# Shaping a minibinder for a Xanthomonas metallo-endopeptidase

The target is a lysine-specific metallo-endopeptidase domain-containing protein from Xanthomonas.

Target sequence: MTRALNQQEFQVADQALTNAMALCNQVLGLSDQALAGLVGKHFDSRGTAAHLDGYRRDYRQIVAALQRLDRKVAFEFDEHEAKNTIAYVWPNNPQRIYLCAAYFTLDAVEQAGTLVHEASHWTAVRGTDDHAYGERQVRALSYTLKRNTADAYELLVEDLARTGG

Starting binder: QPFVATPEVEERLLRLIRAHIRAARENGEEPSLAEAGEEALAGYVTDNEEALEMLNRALKEVKREIFGPPDTYPYKHLRRRQ

Backbone model:
């Protein structure tokens, strides 16, 4: 059972969406050296020109999808009581992000990073899966699987937000 | 071995992924697409974009076989452990 966001929930989600798009645009504005550092850390990328082009394409698709959302109706609250679930999407519905109670306990950086994570799942964007959660598990994946793991994209932008890159 | 994106390689990836899933189920284990993908790519150089696209396509096909079409299951963000 889902419902529209109340006013306080909307203000949080709307700010998080603004912040998420800003972080993706920050990634797209990084020098090759700075981007190579971040993708080396979070994806174990060699940082070749082809790799950097691929990551820029990925984040460009993510920010474009977030920009296409109708902010007034894009978010719904799911009253489902799975305590570990922060948010979810249906991969073939790039117009909707579902937020759970746990989402609203996160800090602002994680709230923005979660939207990057969810947008990467859309088949029209990157079509990522959830092969791992958290830096330790993501690091254990092969490069190929990291590139299909939503949390890797999230961890990169959260690192950018907290450390400047 | 260099990865070459041919229909034969794609068929081999699908076969290996399906075999991993079947074996896990026969052992009463929860199948892992991540482990299946890693096993299927063993022995290849896997950091080129063609390899990424072919593996992702194969994993999505098997995921569709296991869980049904993408409009029948959500993708969830879970709270990270510890």
């Amino acid at each position: 059972m889902t419902r529209a966001l109340n006013q306080q929930e909307f203000q949080v989600a709307d700010q998080a969406l603004t912040n998420a798009m800003a972080l993706c645009n920050q990634v797209l504005g990084l020098s090759d050296q700075a981007l190579a550092g971040l993708v080396g850390k979070h994806f174990d990328s060699r940082g070749t020109a082809a790799h950097l082009d691929g990551y820029r394409r990925d984040y460009r698709q993510i920010v474009a999808a977030l920009q296409r959302l109708d902010r007034k109706v894009a978010f719904e609250f799911d009253e489902h009581e799975a305590k570990n679930t922060i948010a979810y999407v249906w991969p073939n519905n790039p117009q909707r992000i579902y937020l759970c109670a746990a989402y609203f306990t996160l800090d602002a950086v994680e709230q923005a990073g979660t939207l990057v994570h969810e947008a990467s799942h859309w088949t029209a964007v990157r079509g990522t899966d959830d092969h791992a959660y958290g830096e330790r598990q993501v690091r254990a994946l092969s490069y190929t699987l990291k590139r299909n793991t939503a949390d890797a994209y999230e961890l990169l932008v959260e690192d950018l937000a907290r450390t400047g890159g | 071995q260099p990865f070459v994106a041919t229909p034969e390689v794609e068929e081999r990836l699908l076969r290996l992924i399906r075999a991993h899933i079947r074996a896990a189920r026969e052992n009463g284990e929860e199948p892992s697409l991540a482990e299946a993908g890693e096993e299927a790519l063993a022995g290849y150089v896997t950091d080129n974009e063609e390899a990424l696209e072919m593996l992702n396509r194969a994993l999505k096909e098997v995921k569709r076989e296991i869980f049904g079409p993408p409009d029948t299951y959500p993708y969830k963000h879970l709270r990270r452990r510890q």

Every structure and binding outcome described here is a computer prediction, not a measurement.

## The strand and its flanking segments

Problem (trial 1): The starting binder is the first reference. How does it respond to Leu33→Asn in helix 2, with Tyr75→Asn and His77→Gln in its strand?

Solution: It becomes a much poorer predicted binder, with no reliable placement on the target. In the reference, Tyr75 rests against target Pro91 and His121, while His77 lies against target His117 and hydrogen-bonds to Glu154. Removing both rings probably matters more than changing Leu33, which only grazes the target.

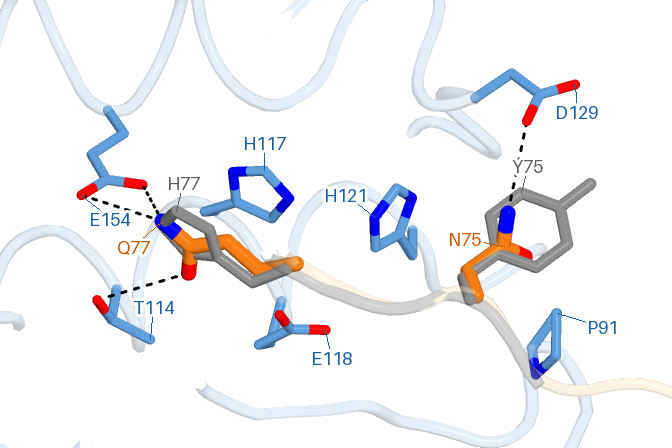
His77→Gln and Tyr75→Asn near target Pro91, His117, His121 and Glu154, with old side chains gray, new ones orange and target residues blue. The close-ups each come from a single predicted structure, whose polar contacts are dashed; some don't hold up in repeat predictions, and the text doesn't count them.

Problem (trial 2): What follows from Leu41→Phe in helix 2, plus Glu49→Lys and Arg79→Lys in loops?

Solution: The result is a poorer predicted binder whose position is uncertain. Lys49 puts a positive charge where glutamate paired with target Arg147, which may cause repulsion. Leu41's fit against target Thr144 and Arg79's hydrogen bond to target Thr105 could also suffer.

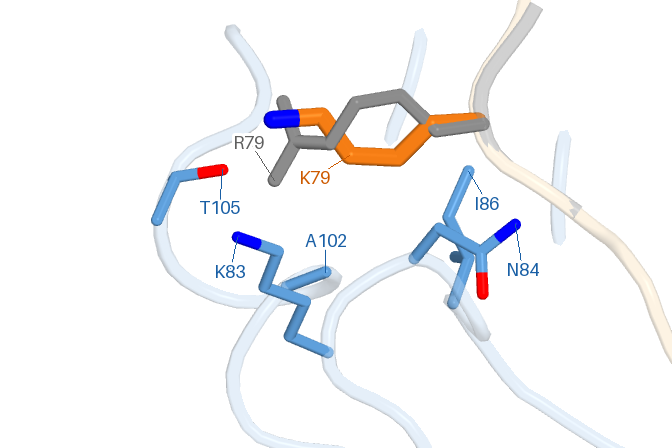
Arg79→Lys beside target Asn84, Ile86 and Thr105.

Problem (trial 3): How do Glu49→Met, Asn56→Ser in helix 3 and Leu78→Phe in the strand fare together?

Solution: They make a much poorer predicted binder, again without a trustworthy pose. Serine may be too short to replace Asn56 against target Asn148, and phenylalanine may crowd target Thr85 and Tyr133, where Leu78 sits. Methionine cannot form the salt bridge to target Arg147. Any of these could contribute.

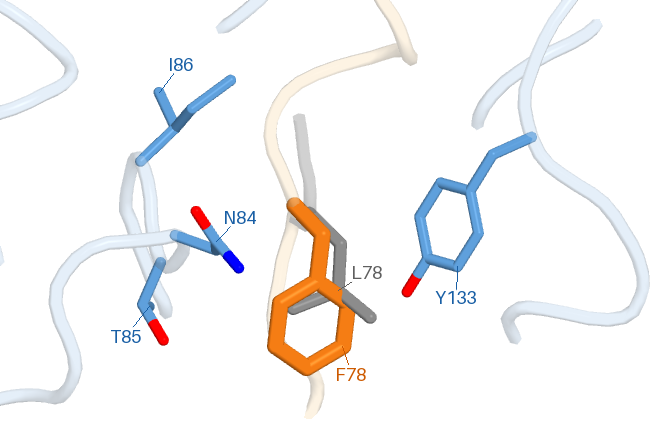
Leu78→Phe near target Thr85 and Tyr133.

## Helix 3 and the strand

Problem (trial 4): What happens with Thr46→Trp in a loop, and Leu52→Thr and Asn56→Gln in helix 3?

Solution: This is a better predicted binder and becomes the reference. The longer Gln56 reaches target Arg126 with a hydrogen bond, and binder Glu49 gains one to target Tyr143. Those bonds may offset some losses: Trp46 gives up the backbone bond to target Thr144, and Thr52 stays against target Thr144 and Arg147 but leaves Tyr143.

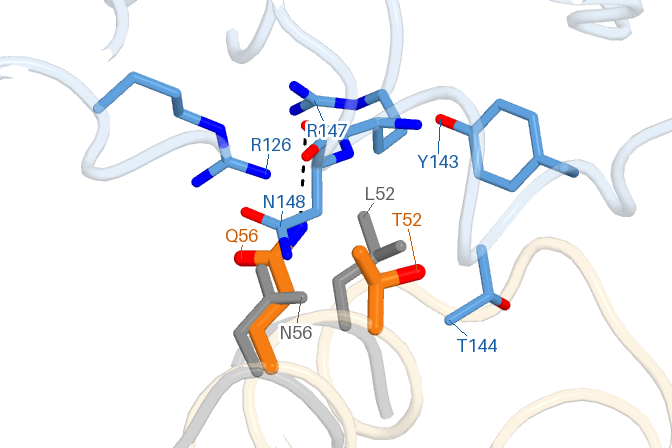
Leu52→Thr and Asn56→Gln among target Arg126, Thr144, Arg147 and Asn148.

Problem (trial 5): Where do Glu53→Gly and Leu55→Val in helix 3 lead when joined by Lys76→Asn in the strand?

Solution: They lead to a much poorer predicted binder that finds no dependable pose. The mutations remove the charges that paired Glu53 with target Arg126 and Lys76 with target Glu81. Glycine and valine also favor helices less than the residues they replace, so helix 3 may loosen.

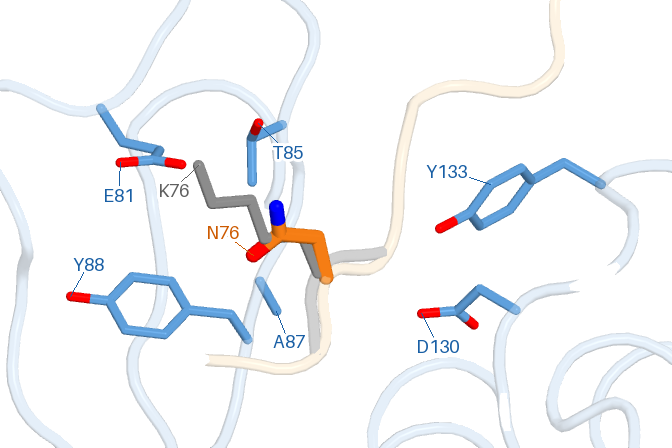
Lys76→Asn near target Glu81, Thr85 and Tyr88.

Problem (trial 6): What about Glu53→Tyr and Leu55→Val, with Arg80→Leu just past the strand?

Solution: The variant is a much poorer predicted binder, with no convincing placement. Arg80 forms salt bridges with target Asp151, Glu154 and Glu158, an acidic patch that leucine cannot complement. However, this trial and the previous one both remove Glu53 and shorten Leu55, so Arg80 is not the only suspect.

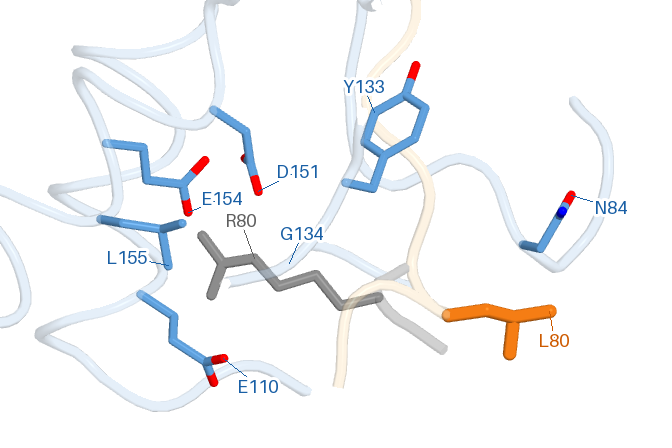
Arg80→Leu near target Tyr133, Asp151 and Glu154.

## Around the binder's His77

Problem (trial 7): What is the effect of Ala51→Val in helix 3, His77→Tyr and Arg80→Met?

Solution: A poorer predicted binder emerges. Tyr77 only brushes the target, losing histidine's backbone pairing with target Ile86 and Ala87 and its bond to Glu154, perhaps because the larger ring does not fit. Met80 touches target Tyr133 but cannot make salt bridges. Val51 has no lasting contact.

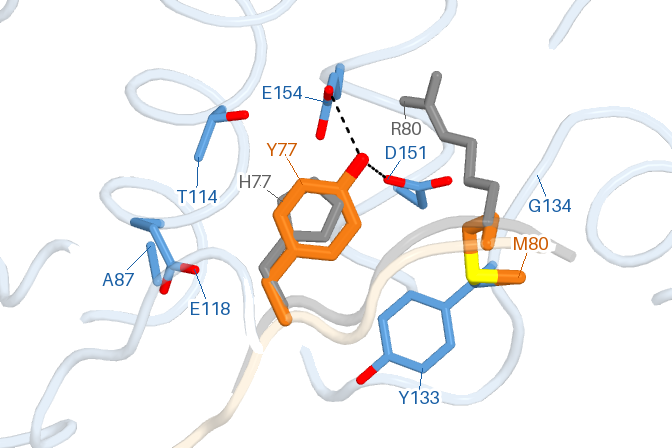
His77→Tyr and Arg80→Met near target Ala87, Tyr133, Asp151 and Glu154.

Problem (trial 8): How does the binder take Lys60→His in helix 3 together with His77→Met?

Solution: It is a poorer predicted binder than the reference. His60 preserves lysine's hydrogen bond to the backbone of target Gly127. Flexible Met77 keeps the strand pairing and packs broadly, but loses the hydrogen bond to target Glu154. This suggests that filling the site is not enough without histidine's polar ring.

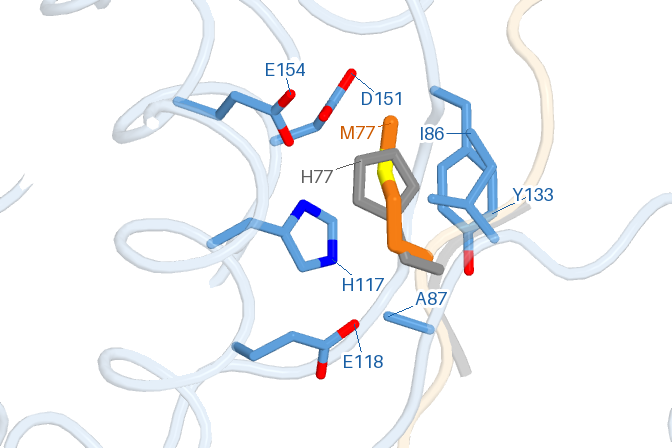
His77→Met among target Ile86, His117 and Glu154.

Problem (trial 9): What do Tyr75→Lys and Arg79→His do?

Solution: Together they give a much poorer predicted binder, and its pose is unresolved. Lysine lacks the flat ring that Tyr75 lays against target Pro91, His121, Thr128 and Asp129. That is a plausible cause, although histidine also replaces the arginine lying along target Asn84 and Ile86.

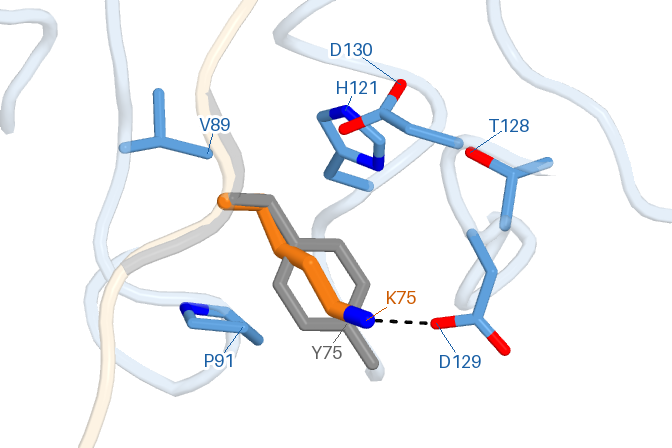
Tyr75→Lys near target Pro91, His121 and Asp129.

## Contacts along helices 2 and 3

Problem (trial 10): What comes of Gln56→Asn, which restores the starting residue, combined with Leu78→Glu?

Solution: The pair yields a better predicted binder, which is the new reference. Asn56 trades the bond to target Arg126 for one to the backbone of target Thr144. Glu78 retains only the contact with target Tyr133, while binder Lys76 gains a backbone bond to target Asp130. The contacts do not show which mutation helps.

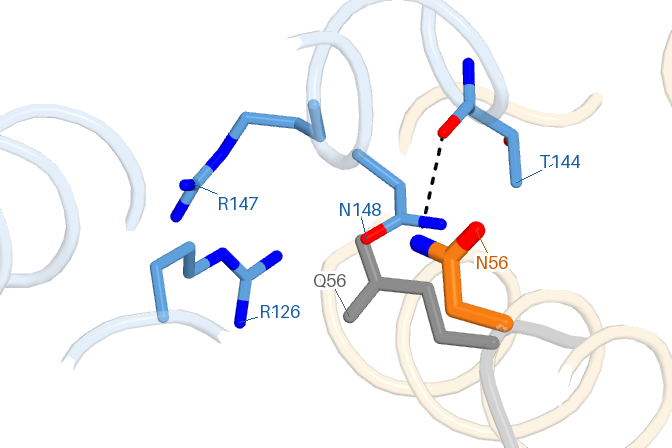
Gln56→Asn near target Arg126, Thr144 and Asn148.

Problem (trial 11): How do Val9→Thr in helix 1, Glu49→Val and Thr52→Pro compare with the reference?

Solution: They produce a better predicted binder and are carried forward. Val49 gives up the salt bridge to target Arg147 but nestles against target Ala50 and His51, so a charge here is not essential. Pro52 restores contact with target Tyr143 and adds a backbone bond to target Asn148. Proline often suits the beginning of a helix and may steady this one. Position 9 stays away from the target.

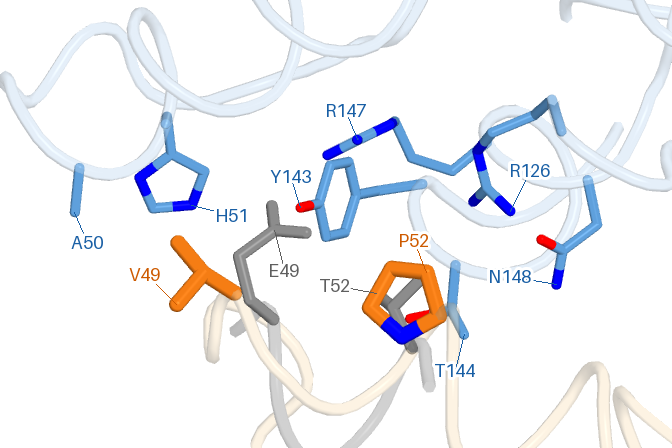
Thr52→Pro and Glu49→Val beside target Ala50, His51, Tyr143 and Asn148.

Problem (trial 12): What results from Glu38→Thr in helix 2, Leu55→Phe and Glu78→Asp?

Solution: The outcome is a much poorer predicted binder. Thr38 loses glutamate's hydrogen bonds to target Ser142, probably for lack of reach. Phe55 still meets target Thr144 and Leu145, but its bulk may shift helix 3, as binder Pro52 and Asn56 both lose hydrogen bonds. Asp78's new bond to target Thr85 does not compensate.

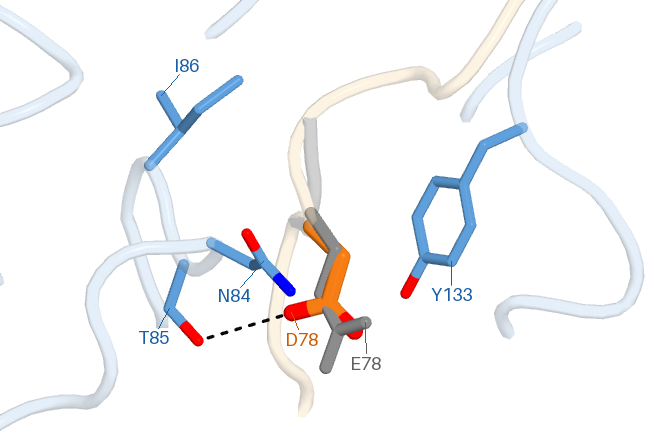
Glu78→Asp beside target Thr85 and Tyr133.

Problem (trial 13): How does Glu38→Gln fare alongside the loop mutations Pro74→Asn and Arg79→Ser?

Solution: This makes a much poorer predicted binder that cannot be placed reliably. Gln38 keeps glutamate's length but drops its charge, which may weaken the bonds to target Ser142. Asn74 removes a rigid ring from against target Tyr88 and Trp90, and Ser79 shortens another contacting side chain. Their effects cannot be separated.

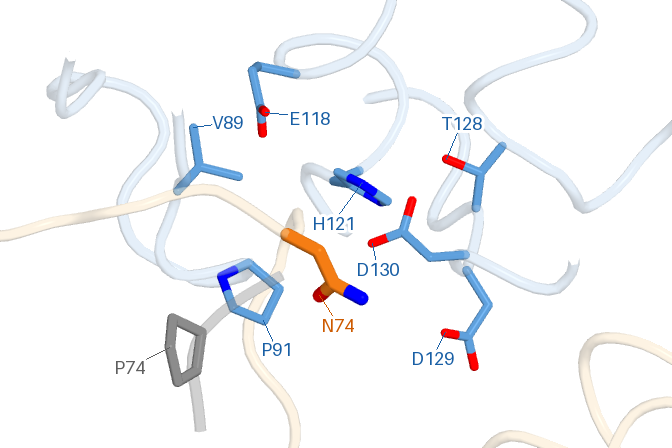
Pro74→Asn, overlaid on the reference's pose, with target Val89, Pro91 and His121.

Problem (trial 14): What happens with Glu38→Asp, Tyr75→Arg and, at the binder's tip, Gln82→His?

Solution: The binder becomes a much poorer predicted one. Asp38 bonds to the side chain of target Ser142 but misses its backbone and the packing against target Leu145, so charge alone seems insufficient. Arg75 keeps the backbone pairing with target Val89 and bonds to target Thr128, yet no longer packs against Thr128 or Asp129. His82 makes no stable contact.

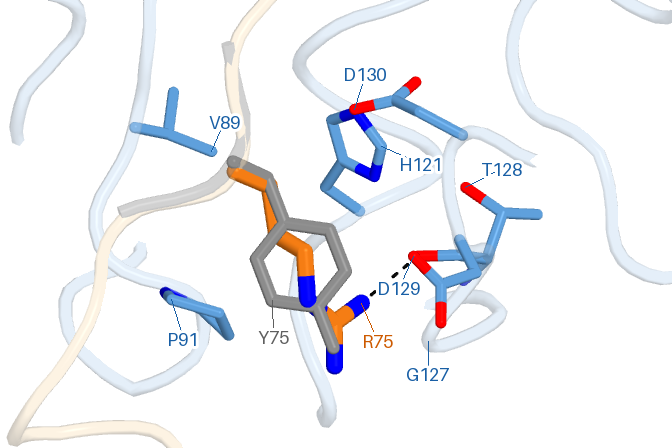
Tyr75→Arg among target Val89, Pro91, His121 and Thr128.

## The binder's loops

Problem (trial 15): What is the effect of Trp46→Thr, a return to the starting residue, with Arg79→Ser?

Solution: A better predicted binder results and takes over as the reference. Thr46 recovers the backbone bond to target Thr144, which tryptophan merely skimmed. Ser79 loses contact with target Ile86 and Thr105 but keeps the backbone pairing with target Asn84, to which binder Glu78 now also bonds. Serine is tolerated here, so it probably does not explain trial 13 alone.

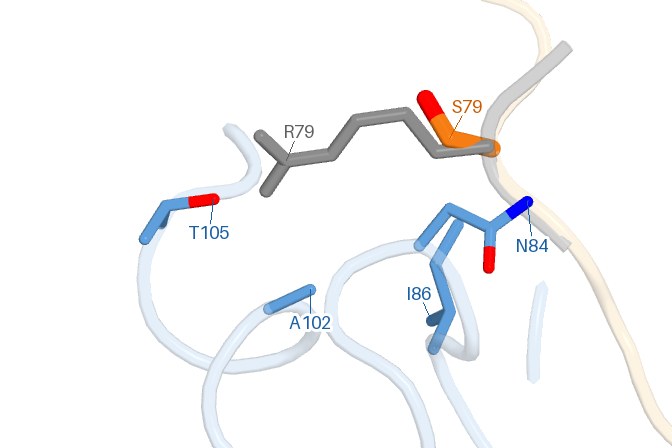
Arg79→Ser near target Asn84, Ile86 and Thr105.

Problem (trial 16): Where do Pro52→Thr and the loop mutations Thr72→Lys and Pro74→Met leave the design?

Solution: They leave it a much poorer predicted binder. Thr52 loses proline's contact with target Tyr143 and its backbone bond to target Asn148. Met74 still lies against target Tyr88 and Trp90, and position 72 still only grazes Trp90. Threonine served at 52 in earlier references, so losing both rigid prolines may be what makes the drop so large.

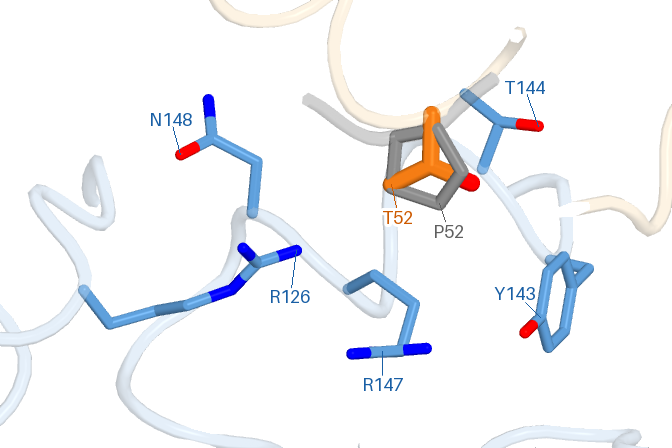
Pro52→Thr near target Tyr143, Thr144 and Asn148.

Problem (trial 17): How do Glu38→Arg, Pro52→Asp and Tyr75→Ser perform?

Solution: The combination is a much poorer predicted binder, with no credible pose. Arg38 reverses the charge facing target Ser142, Asp52 removes the ring against target Tyr143, and Ser75 is probably too small to span target Pro91 and His121. Each could disturb a different part of the interface.

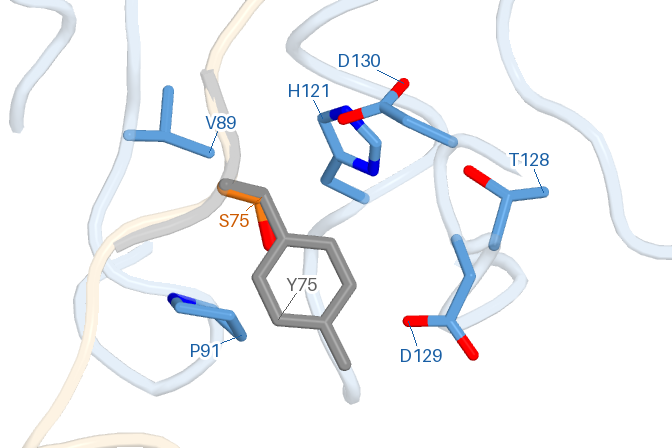
Tyr75→Ser near target Pro91, His121 and Thr128.

Problem (trial 18): What follows from Glu39→Asp in helix 2, Thr46→Gln and Phe67→Tyr in helix 3?

Solution: The design is a better predicted binder, and all three mutations are kept. Gln46 hydrogen-bonds to both the backbone and side chain of target Thr144 and rests against target Ser142. Its long polar side chain is the likeliest source of the gain, since positions 39 and 67 make no persistent target contact, though it is not tested alone.

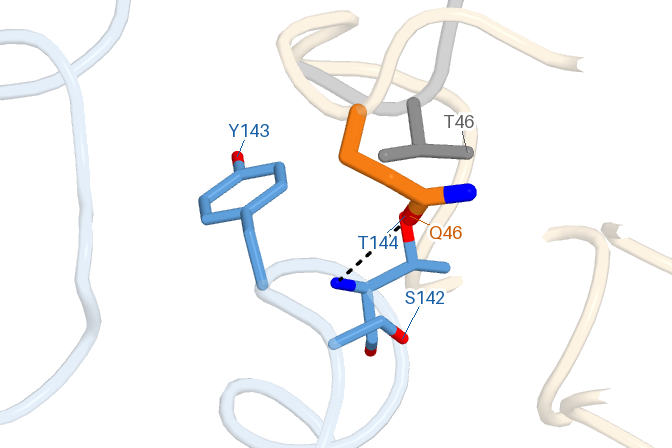
Thr46→Gln beside target Ser142, Tyr143 and Thr144.

## What the target wants

The design from trial 18 is the best overall, a much better predicted binder than the start, with a confidently modelled interface.

Final binder: QPFVATPETEERLLRLIRAHIRAARENGEEPSLAEAGEDALAGYVQDNVEAPEMLNRALKEVKREIYGPPDTYPYKHESRRQ

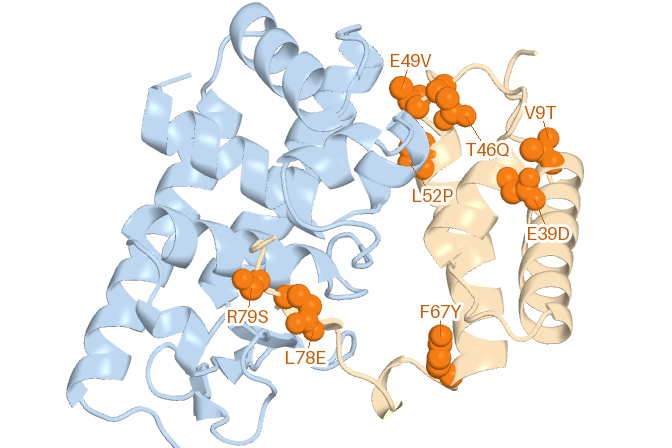
The whole final complex, with the target pale blue, the binder pale orange and side chains that differ from the start as orange spheres.

The predictions favor a binder strand that pairs with the target's backbone from Asn84 to Val89. Along this stretch they favor a rigid Pro74, an aromatic Tyr75, Lys76 opposite target Glu81, and His77 bonded to target Glu154. Arg80 supplies positive charge to the acidic patch of target Glu110, Asp151, Glu154 and Glu158. Positions 78 and 79 are more flexible in their demands, accepting glutamate and serine.

Around target Ser142 to Asn148, the predictions favor long hydrogen-bonding side chains at binder Glu38 and Gln46, compact nonpolar ones at Pro52 and Leu55, and an amide at 56. Nearby, a small hydrophobic Val49 suits target Ala50 and His51.

The changes to avoid are replacing the rings of binder Pro74, Tyr75 or His77, removing the charge of Arg80, altering the length or charge of Glu38, and resizing Leu55. Every variant with such a change is a poorer predicted binder, though each carries other mutations too, so these are patterns rather than isolated effects.